The target was D-beta-hydroxybutyrate dehydrogenase from Planctomycetia.

Target sequence: MLLQKTALITGAASGIGAEIAKTLYNDGCHIVIADLNEPEFLAELSNSSQKISYIPTDLSDQTDCQALVDRAIQEFGAVDILVNNAGFQHISSVEDFPESVWEKMMQVMLTAPFLLTKHVFPGMKRKQWGRIINMGSIHSHVASLNKAGYTAAKHGLVGLTKSIALEGGPYQITANVVCPAYVRTPLVEKQIESQAEALGISSEEVESQVFLKASATGKIIEPVEVAEIVRYLCSDLAKSVTGACWTIDGGWTAQ

Starting nanobody, numbered sequentially: EVQLVESGGGLVQAGGSLRLSCAASGFTLEDYENDWYRQAPGKQRVVVASIFDGGYLWYSNSVKGRFTISRDNAKNTVYLQMNSLKPEDTAVYYCAAINSSDASDNYIKYWGQGTQVTVSS

Predicted starting complex, target first:
Amino acid sequence: MLLQKTALITGAASGIGAEIAKTLYNDGCHIVIADLNEPEFLAELSNSSQKISYIPTDLSDQTDCQALVDRAIQEFGAVDILVNNAGFQHISSVEDFPESVWEKMMQVMLTAPFLLTKHVFPGMKRKQWGRIINMGSIHSHVASLNKAGYTAAKHGLVGLTKSIALEGGPYQITANVVCPAYVRTPLVEKQIESQAEALGISSEEVESQVFLKASATGKIIEPVEVAEIVRYLCSDLAKSVTGACWTIDGGWTAQ
Amino acid sequence: EVQLVESGGGLVQAGGSLRLSCAASGFTLEDYENDWYRQAPGKQRVVVASIFDGGYLWYSNSVKGRFTISRDNAKNTVYLQMNSLKPEDTAVYYCAAINSSDASDNYIKYWGQGTQVTVSS
Repeated sequence: MLLQKTALITGAASGIGAEIAKTLYNDGCHIVIADLNEPEFLAELSNSSQKISYIPTDLSDQTDCQALVDRAIQEFGAVDILVNNAGFQHISSVEDFPESVWEKMMQVMLTAPFLLTKHVFPGMKRKQWGRIINMGSIHSHVASLNKAGYTAAKHGLVGLTKSIALEGGPYQITANVVCPAYVRTPLVEKQIESQAEALGISSEEVESQVFLKASATGKIIEPVEVAEIVRYLCSDLAKSVTGACWTIDGGWTAQ
Repeated sequence: EVQLVESGGGLVQAGGSLRLSCAASGFTLEDYENDWYRQAPGKQRVVVASIFDGGYLWYSNSVKGRFTISRDNAKNTVYLQMNSLKPEDTAVYYCAAINSSDASDNYIKYWGQGTQVTVSS
């Protein structure tokens, strides 16, 4: 149980981030959701005994990163758990990749995790407790065609996390990367439907041929599976897990 | 059937404004990267504005501060508000939507038919 801890989660209005938020909320955390979009699920979690708050945040804006942490501390007293989950994809060949899109991807997926860590770290050191979870991808280890920006940012998070882990260790602060393959979010489900229609094949065939080709388990990962790894990494039983990359990819990157 | 249909193009004087619309059918725009491209006469098609997954916005340097991309999810429509138009903005404007998986080399990109914008001096 993470009773009375405050978790700040970026990109948590939907998808994996929303599932992490719900899982930590159900484990006793106060939740701060940082996203451009307001989460629709707040009404589903109405509970007078715990706080859940939405702070509109543009993570590509350095000022917003500072203000986010300041507001979270003002409202909740601390940030005990930081989950850096915000990100986006842009598909382009290297020579056609717009430079300012590249820069925005780095800002949102690499620089913002650094800035948010920078701002929460002093409070974690004072409390002698902290958990930093950086959401990677199989693209933290391997690559795909036309995904240079995403791959660079996700690889960069591994290095950043190792540095944070070494500096945080003496203060009971752990830092880890969680690296999923495809997770069954509403976005992925709609991608399956769209590709089935475009390719003239069944949704099951799209799953096996497009999404699961390199998967040994042959199943799309459920959001709760990822969220439970995050919950474990935030627990006291994970106090010796730091600087690690936690792959949940159905065996994709074992080959 | 998947379709993207642009509208709102036309002739406008320099300094004027236009609002382009791109209505999608057969899929949900919110689940895709939404882009506006333009193709000037004799030039390659280039992206000028985007809404990425999660709602992050991007503008090319040539249009930043003058153009605004937005989306109305209830209408499944993406817009490009073009202000302070210059003759250099004269082009066929295309909306596009791209749907890709994280790990896949397979992705789907849908294009509209284009709408002409002409900015007279």

All structures and binding changes were computed predictions, not laboratory measurements.

## Trp58Met

The first mutation replaced the binder's Trp58, in CDR2, which lay against target Pro98, Ser100 and Val101 and hydrogen-bonded to that serine. In the model, Trp58Met seemed favorable to binding, and this variant replaced the starting design as the reference. Methionine still covered target Ser100 and Val101, while the binder's framework Val47 reached Pro98. A slimmer, flexible side chain may have let the surfaces settle together.

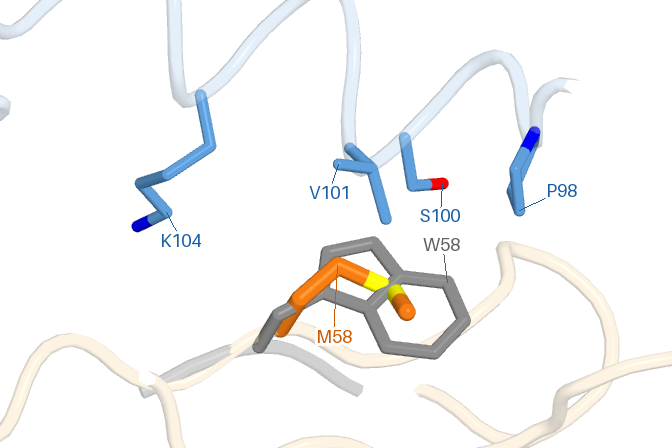
Trp58Met, with the old side chain gray, the new one orange, and target Pro98, Ser100, Val101 and Lys104 blue. The close-ups each come from a single predicted structure, whose polar contacts are dashed; the discussion ignores those that don't recur across predictions.

## Ile108Ser

The binder's Ile108, in CDR3, rested on Ser194, Gln195 and Ala198 of a target helix. With serine there, the prediction was essentially no change. Serine made no steady contact and binder Asn106 left target Val210, but binder Asp105 gained target Leu145, perhaps compensating.

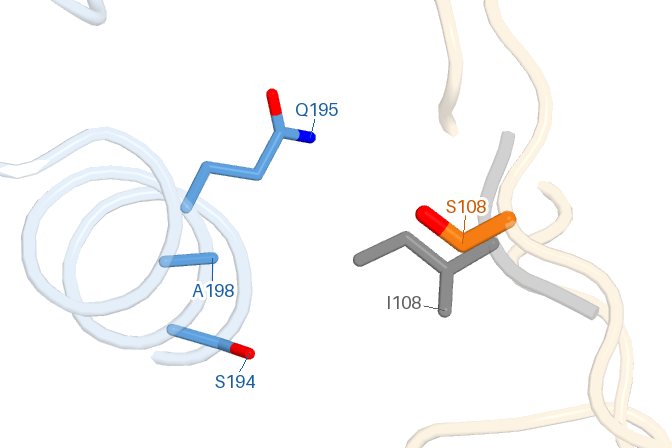
Ile108Ser beside target Ser194, Gln195 and Ala198.

## Asp102Gln

In CDR3, Asp102 hydrogen-bonded through its backbone to target Lys147. Introduced into the reference, Asp102Gln was predicted to be neutral. Glutamine kept that bond, which needs no particular side chain, and added one to target Gln195 that apparently contributed little.

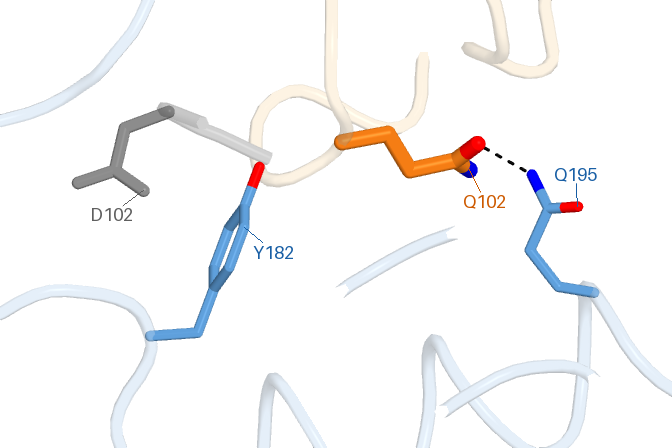
Asp102Gln near target Tyr182 and Gln195, with the old binder superposed on the new pose.

## Asn106Trp

Asn106, also in CDR3, touched target Val210. With tryptophan in its place, the complex was expected to be about as stable as before. The indole lay against target Gln195 instead, and binder Ala103 and Asp105 picked up target Ser144 and Leu145, respectively. The contacts did not explain why these additions brought no benefit.

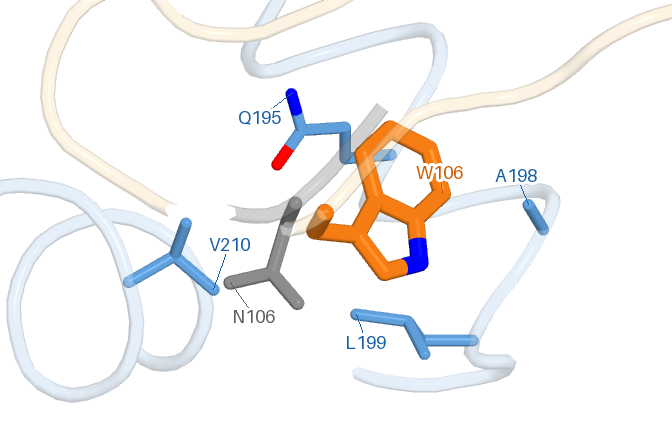
Asn106Trp with target Gln195, Ala198, Leu199 and Val210.

## Ala103Leu

Ala103 of CDR3 only grazed target Lys147 and Tyr182. Modelling Ala103Leu suggested unchanged binding, so alanine stayed. Yet leucine reached target Ile138, His139, Ala181, Tyr182 and Trp252, and its backbone formed hydrogen bonds. There was evidently room here, though a branched aliphatic group may not have fitted closely enough to profit.

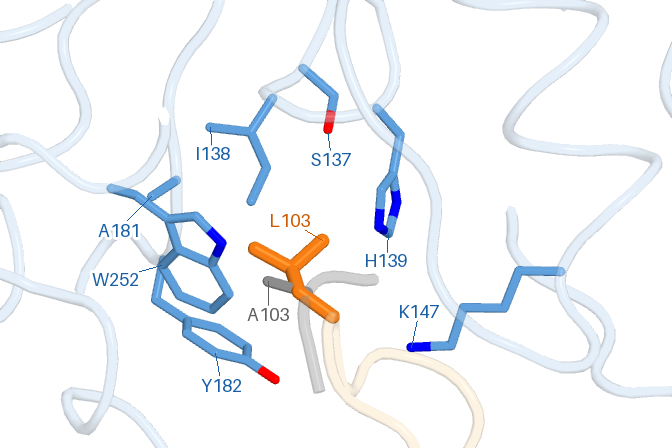
Ala103Leu among target Ile138, His139, Ala181, Tyr182 and Trp252.

## Asp53Ala

In CDR2, Asp53 made glancing contact with target Phe88 and Leu187. Asp53Ala appeared inconsequential for predicted binding. Alanine brushed the same hydrophobic pair just as lightly, suggesting that the carboxylate was dispensable but that removing it was not enough to help.

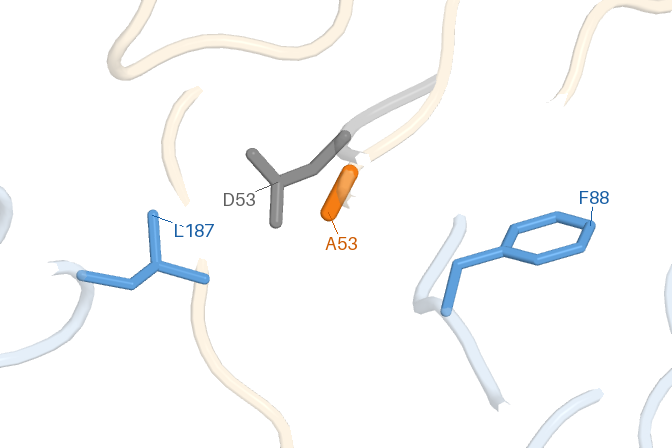
Asp53Ala near target Phe88 and Leu187.

## Phe52Tyr

Phe52 of CDR2 nestled against target Phe88, His90 and Val101. For Phe52Tyr, the computed verdict was impaired binding, and phenylalanine was retained. Tyrosine kept those neighbors and hydrogen-bonded to His90. That bond may not have repaid the cost of stripping water from a hydroxyl in a largely nonpolar site.

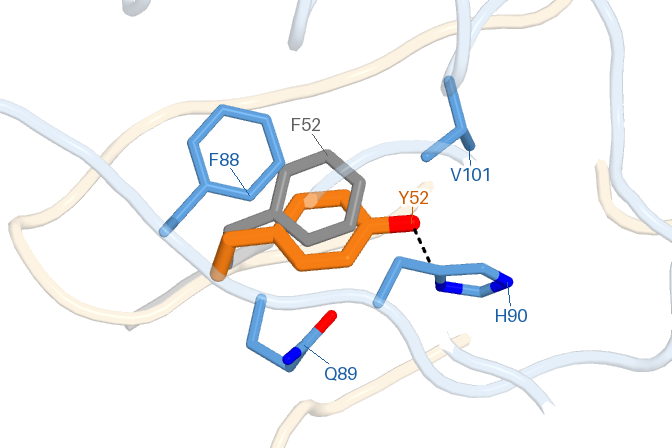
Phe52Tyr against target Phe88, Gln89, His90 and Val101.

## Asp31Gln

Asp31, in CDR1, formed a salt bridge with target Lys190. Asp31Gln was a neutral change for modelled binding. Glutamine lost the charge pairing but still leaned on the lysine. The bridge was probably worth little, as is common where water competes for charges.

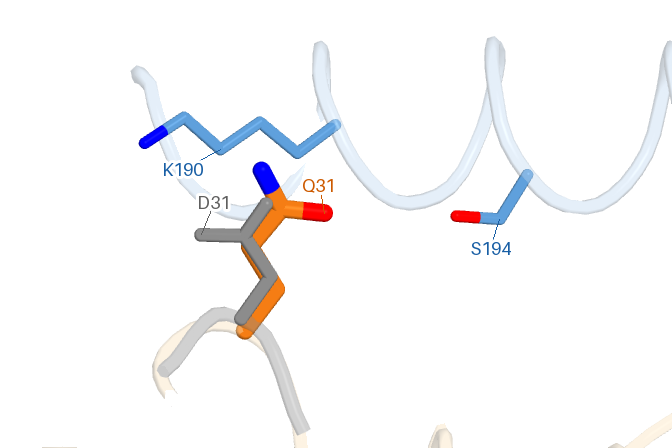
Asp31Gln beside target Lys190 and Ser194.

## Phe52His

This variant put histidine in place of binder Phe52, the ring contacting target Phe88, His90 and Val101. The complex was predicted to be less stable, and the reference stood. Histidine traded packing against His90 for a hydrogen bond, while binder Tyr56 lost target Asp58 and binder Leu57 lost its backbone bond to target Lys104. As with tyrosine, added polarity seemed a poor match for this patch.

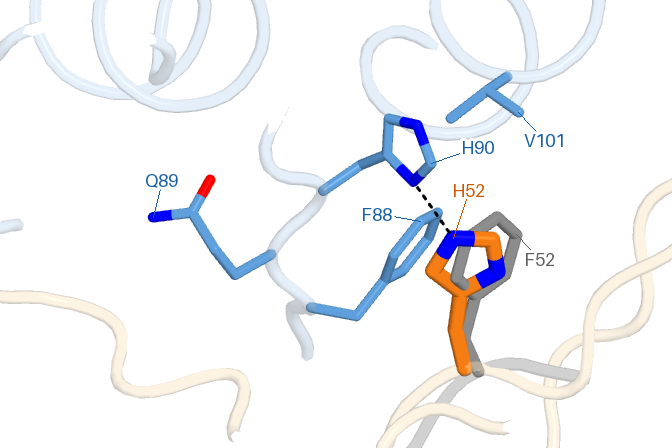
Phe52His with target Phe88, Gln89, His90 and Val101.

## Ala103Phe

Binder Ala103, still only skimming target Lys147 and Tyr182, was next changed to phenylalanine. The calculation suggested better binding, and Ala103Phe joined Trp58Met in the reference. The ring lodged among target Ser137, Ile138, His139, Ala181, Tyr182 and Trp252, with backbone bonds to Ser144 and Tyr182. Nearby, binder Asp102 gained a hydrogen bond to target Gln89, and binder Asp105 met target Leu145. Since leucine had reached much the same residues without benefit, the advantage probably lay in how a larger, flat ring fitted this aromatic-rich pocket.

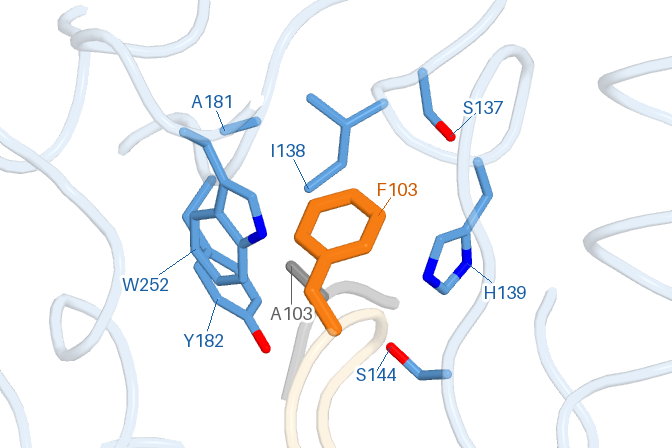
Ala103Phe among target Ser137, Ile138, His139, Ala181, Tyr182 and Trp252.

## Glu33Thr

Glu33 of CDR1 lay against target His90 and hydrogen-bonded to it. Placed in the new reference, Glu33Thr looked unfavorable to predicted binding and was dropped. Threonine held no lasting contact with the target, presumably being too short to span the distance to the imidazole.

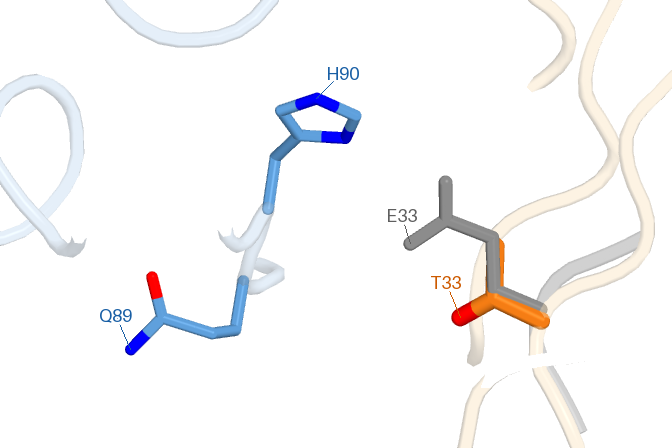
Glu33Thr near target Gln89 and His90.

## Tyr56Val

In CDR2, Tyr56 contacted target Leu36, Asp58, Phe88 and Val108 and hydrogen-bonded to the backbone of target Leu59. With valine introduced, the model returned no appreciable change, and tyrosine stayed. Valine touched only target Phe88 and Lys104. The contacts left this tolerance unexplained.

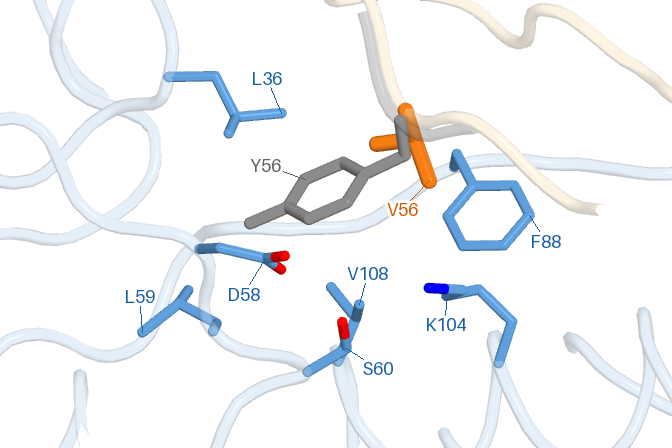
Tyr56Val with target Leu36, Asp58, Leu59, Phe88, Lys104 and Val108.

## Asp53Val

In the current reference, binder Asp53 rested against Leu187 on a target helix. Asp53Val was a predicted improvement for binding and was carried forward. Valine kept the same partner, and binder Ile108 gained contact with target Ser194. Alanine had been neutral here, albeit in an earlier reference, so the gain probably came from offering the leucine more nonpolar surface rather than simply from losing a charge.

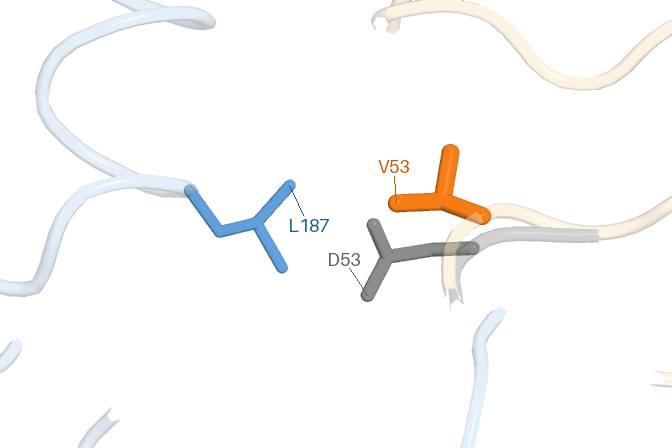
Asp53Val beside target Leu187.

## Ile108Val

Binder Ile108, lying along target Ser194, Gln195 and Ala198, was shortened to valine. The modelled complex was about as stable as before, and isoleucine remained. Valine lost Ser194 but held the other two. Together with the serine variant, this suggested that little depended on this side chain.

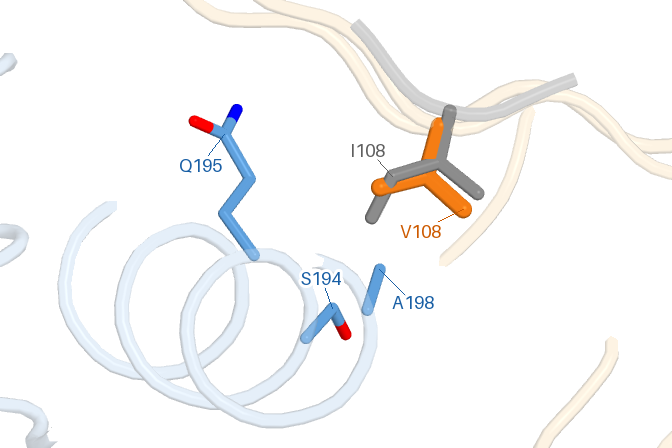
Ile108Val alongside target Ser194, Gln195 and Ala198.

## Phe103Val

Binder Phe103 occupied the pocket lined by target Ser137, Ile138, His139, Ala181, Tyr182 and Trp252. Modelling Phe103Val pointed to poorer binding, so phenylalanine was kept. Valine packed against only Ala181 and Tyr182, with a backbone bond to His139. Binder Ser104 gained contacts with target Tyr182, but binder Ser101, Asp102 and Asp105 lost target Phe211, Gln89 and Leu145, respectively. The ring had probably both filled the pocket and positioned the surrounding loop.

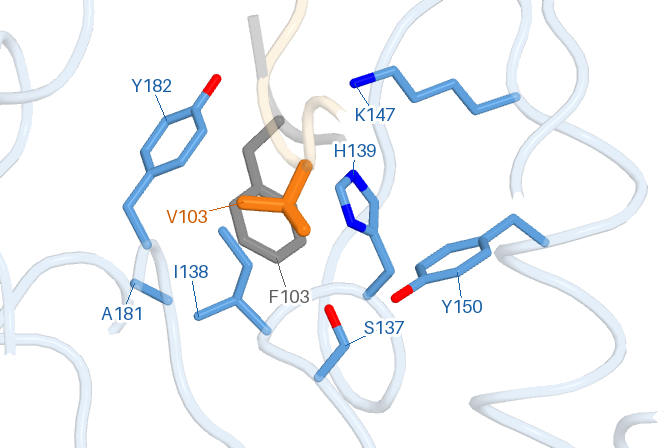
Phe103Val among target Ser137, Ile138, His139, Ala181 and Tyr182.

## The final design and the target's preferences

The best variant combined Trp58Met, Ala103Phe and Asp53Val. Its predicted binding was far better than that of the starting nanobody, and its interface was modelled with confidence.

Final sequence: EVQLVESGGGLVQAGGSLRLSCAASGFTLEDYENDWYRQAPGKQRVVVASIFVGGYLMYSNSVKGRFTISRDNAKNTVYLQMNSLKPEDTAVYYCAAINSSDFSDNYIKYWGQGTQVTVSS

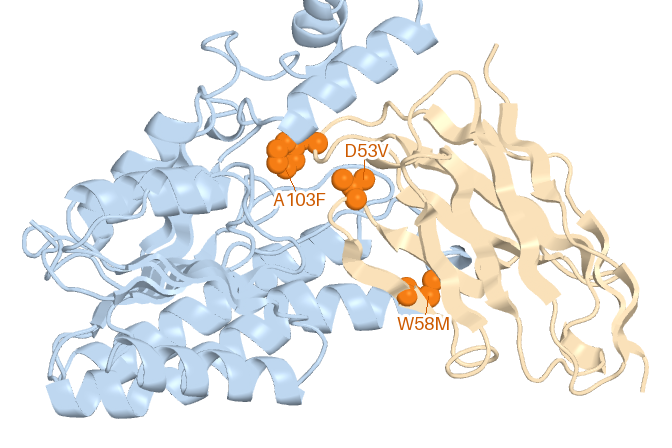
The final complex, with the target pale blue, the binder pale orange, and binder Val53, Met58 and Phe103 as orange spheres.

The predictions favored well-fitted nonpolar side chains in two binder loops. In CDR3, that meant phenylalanine at 103, in the pocket around target His139, Tyr182 and Trp252. In CDR2, it meant phenylalanine at 52 against target Phe88, His90 and Val101, valine at 53 against target Leu187, and methionine rather than tryptophan at 58 over target Ser100 and Val101. The polar side chain with the clearest support was the binder's Glu33, long enough to hydrogen-bond to target His90.

The models argued against more polar rings at binder position 52, a short side chain at 33, and smaller aliphatic residues at 103. Positions 31, 56, 102, 106 and 108 tolerated the mutations tried, and extra contacts or hydrogen bonds alone were no guarantee of better predicted binding.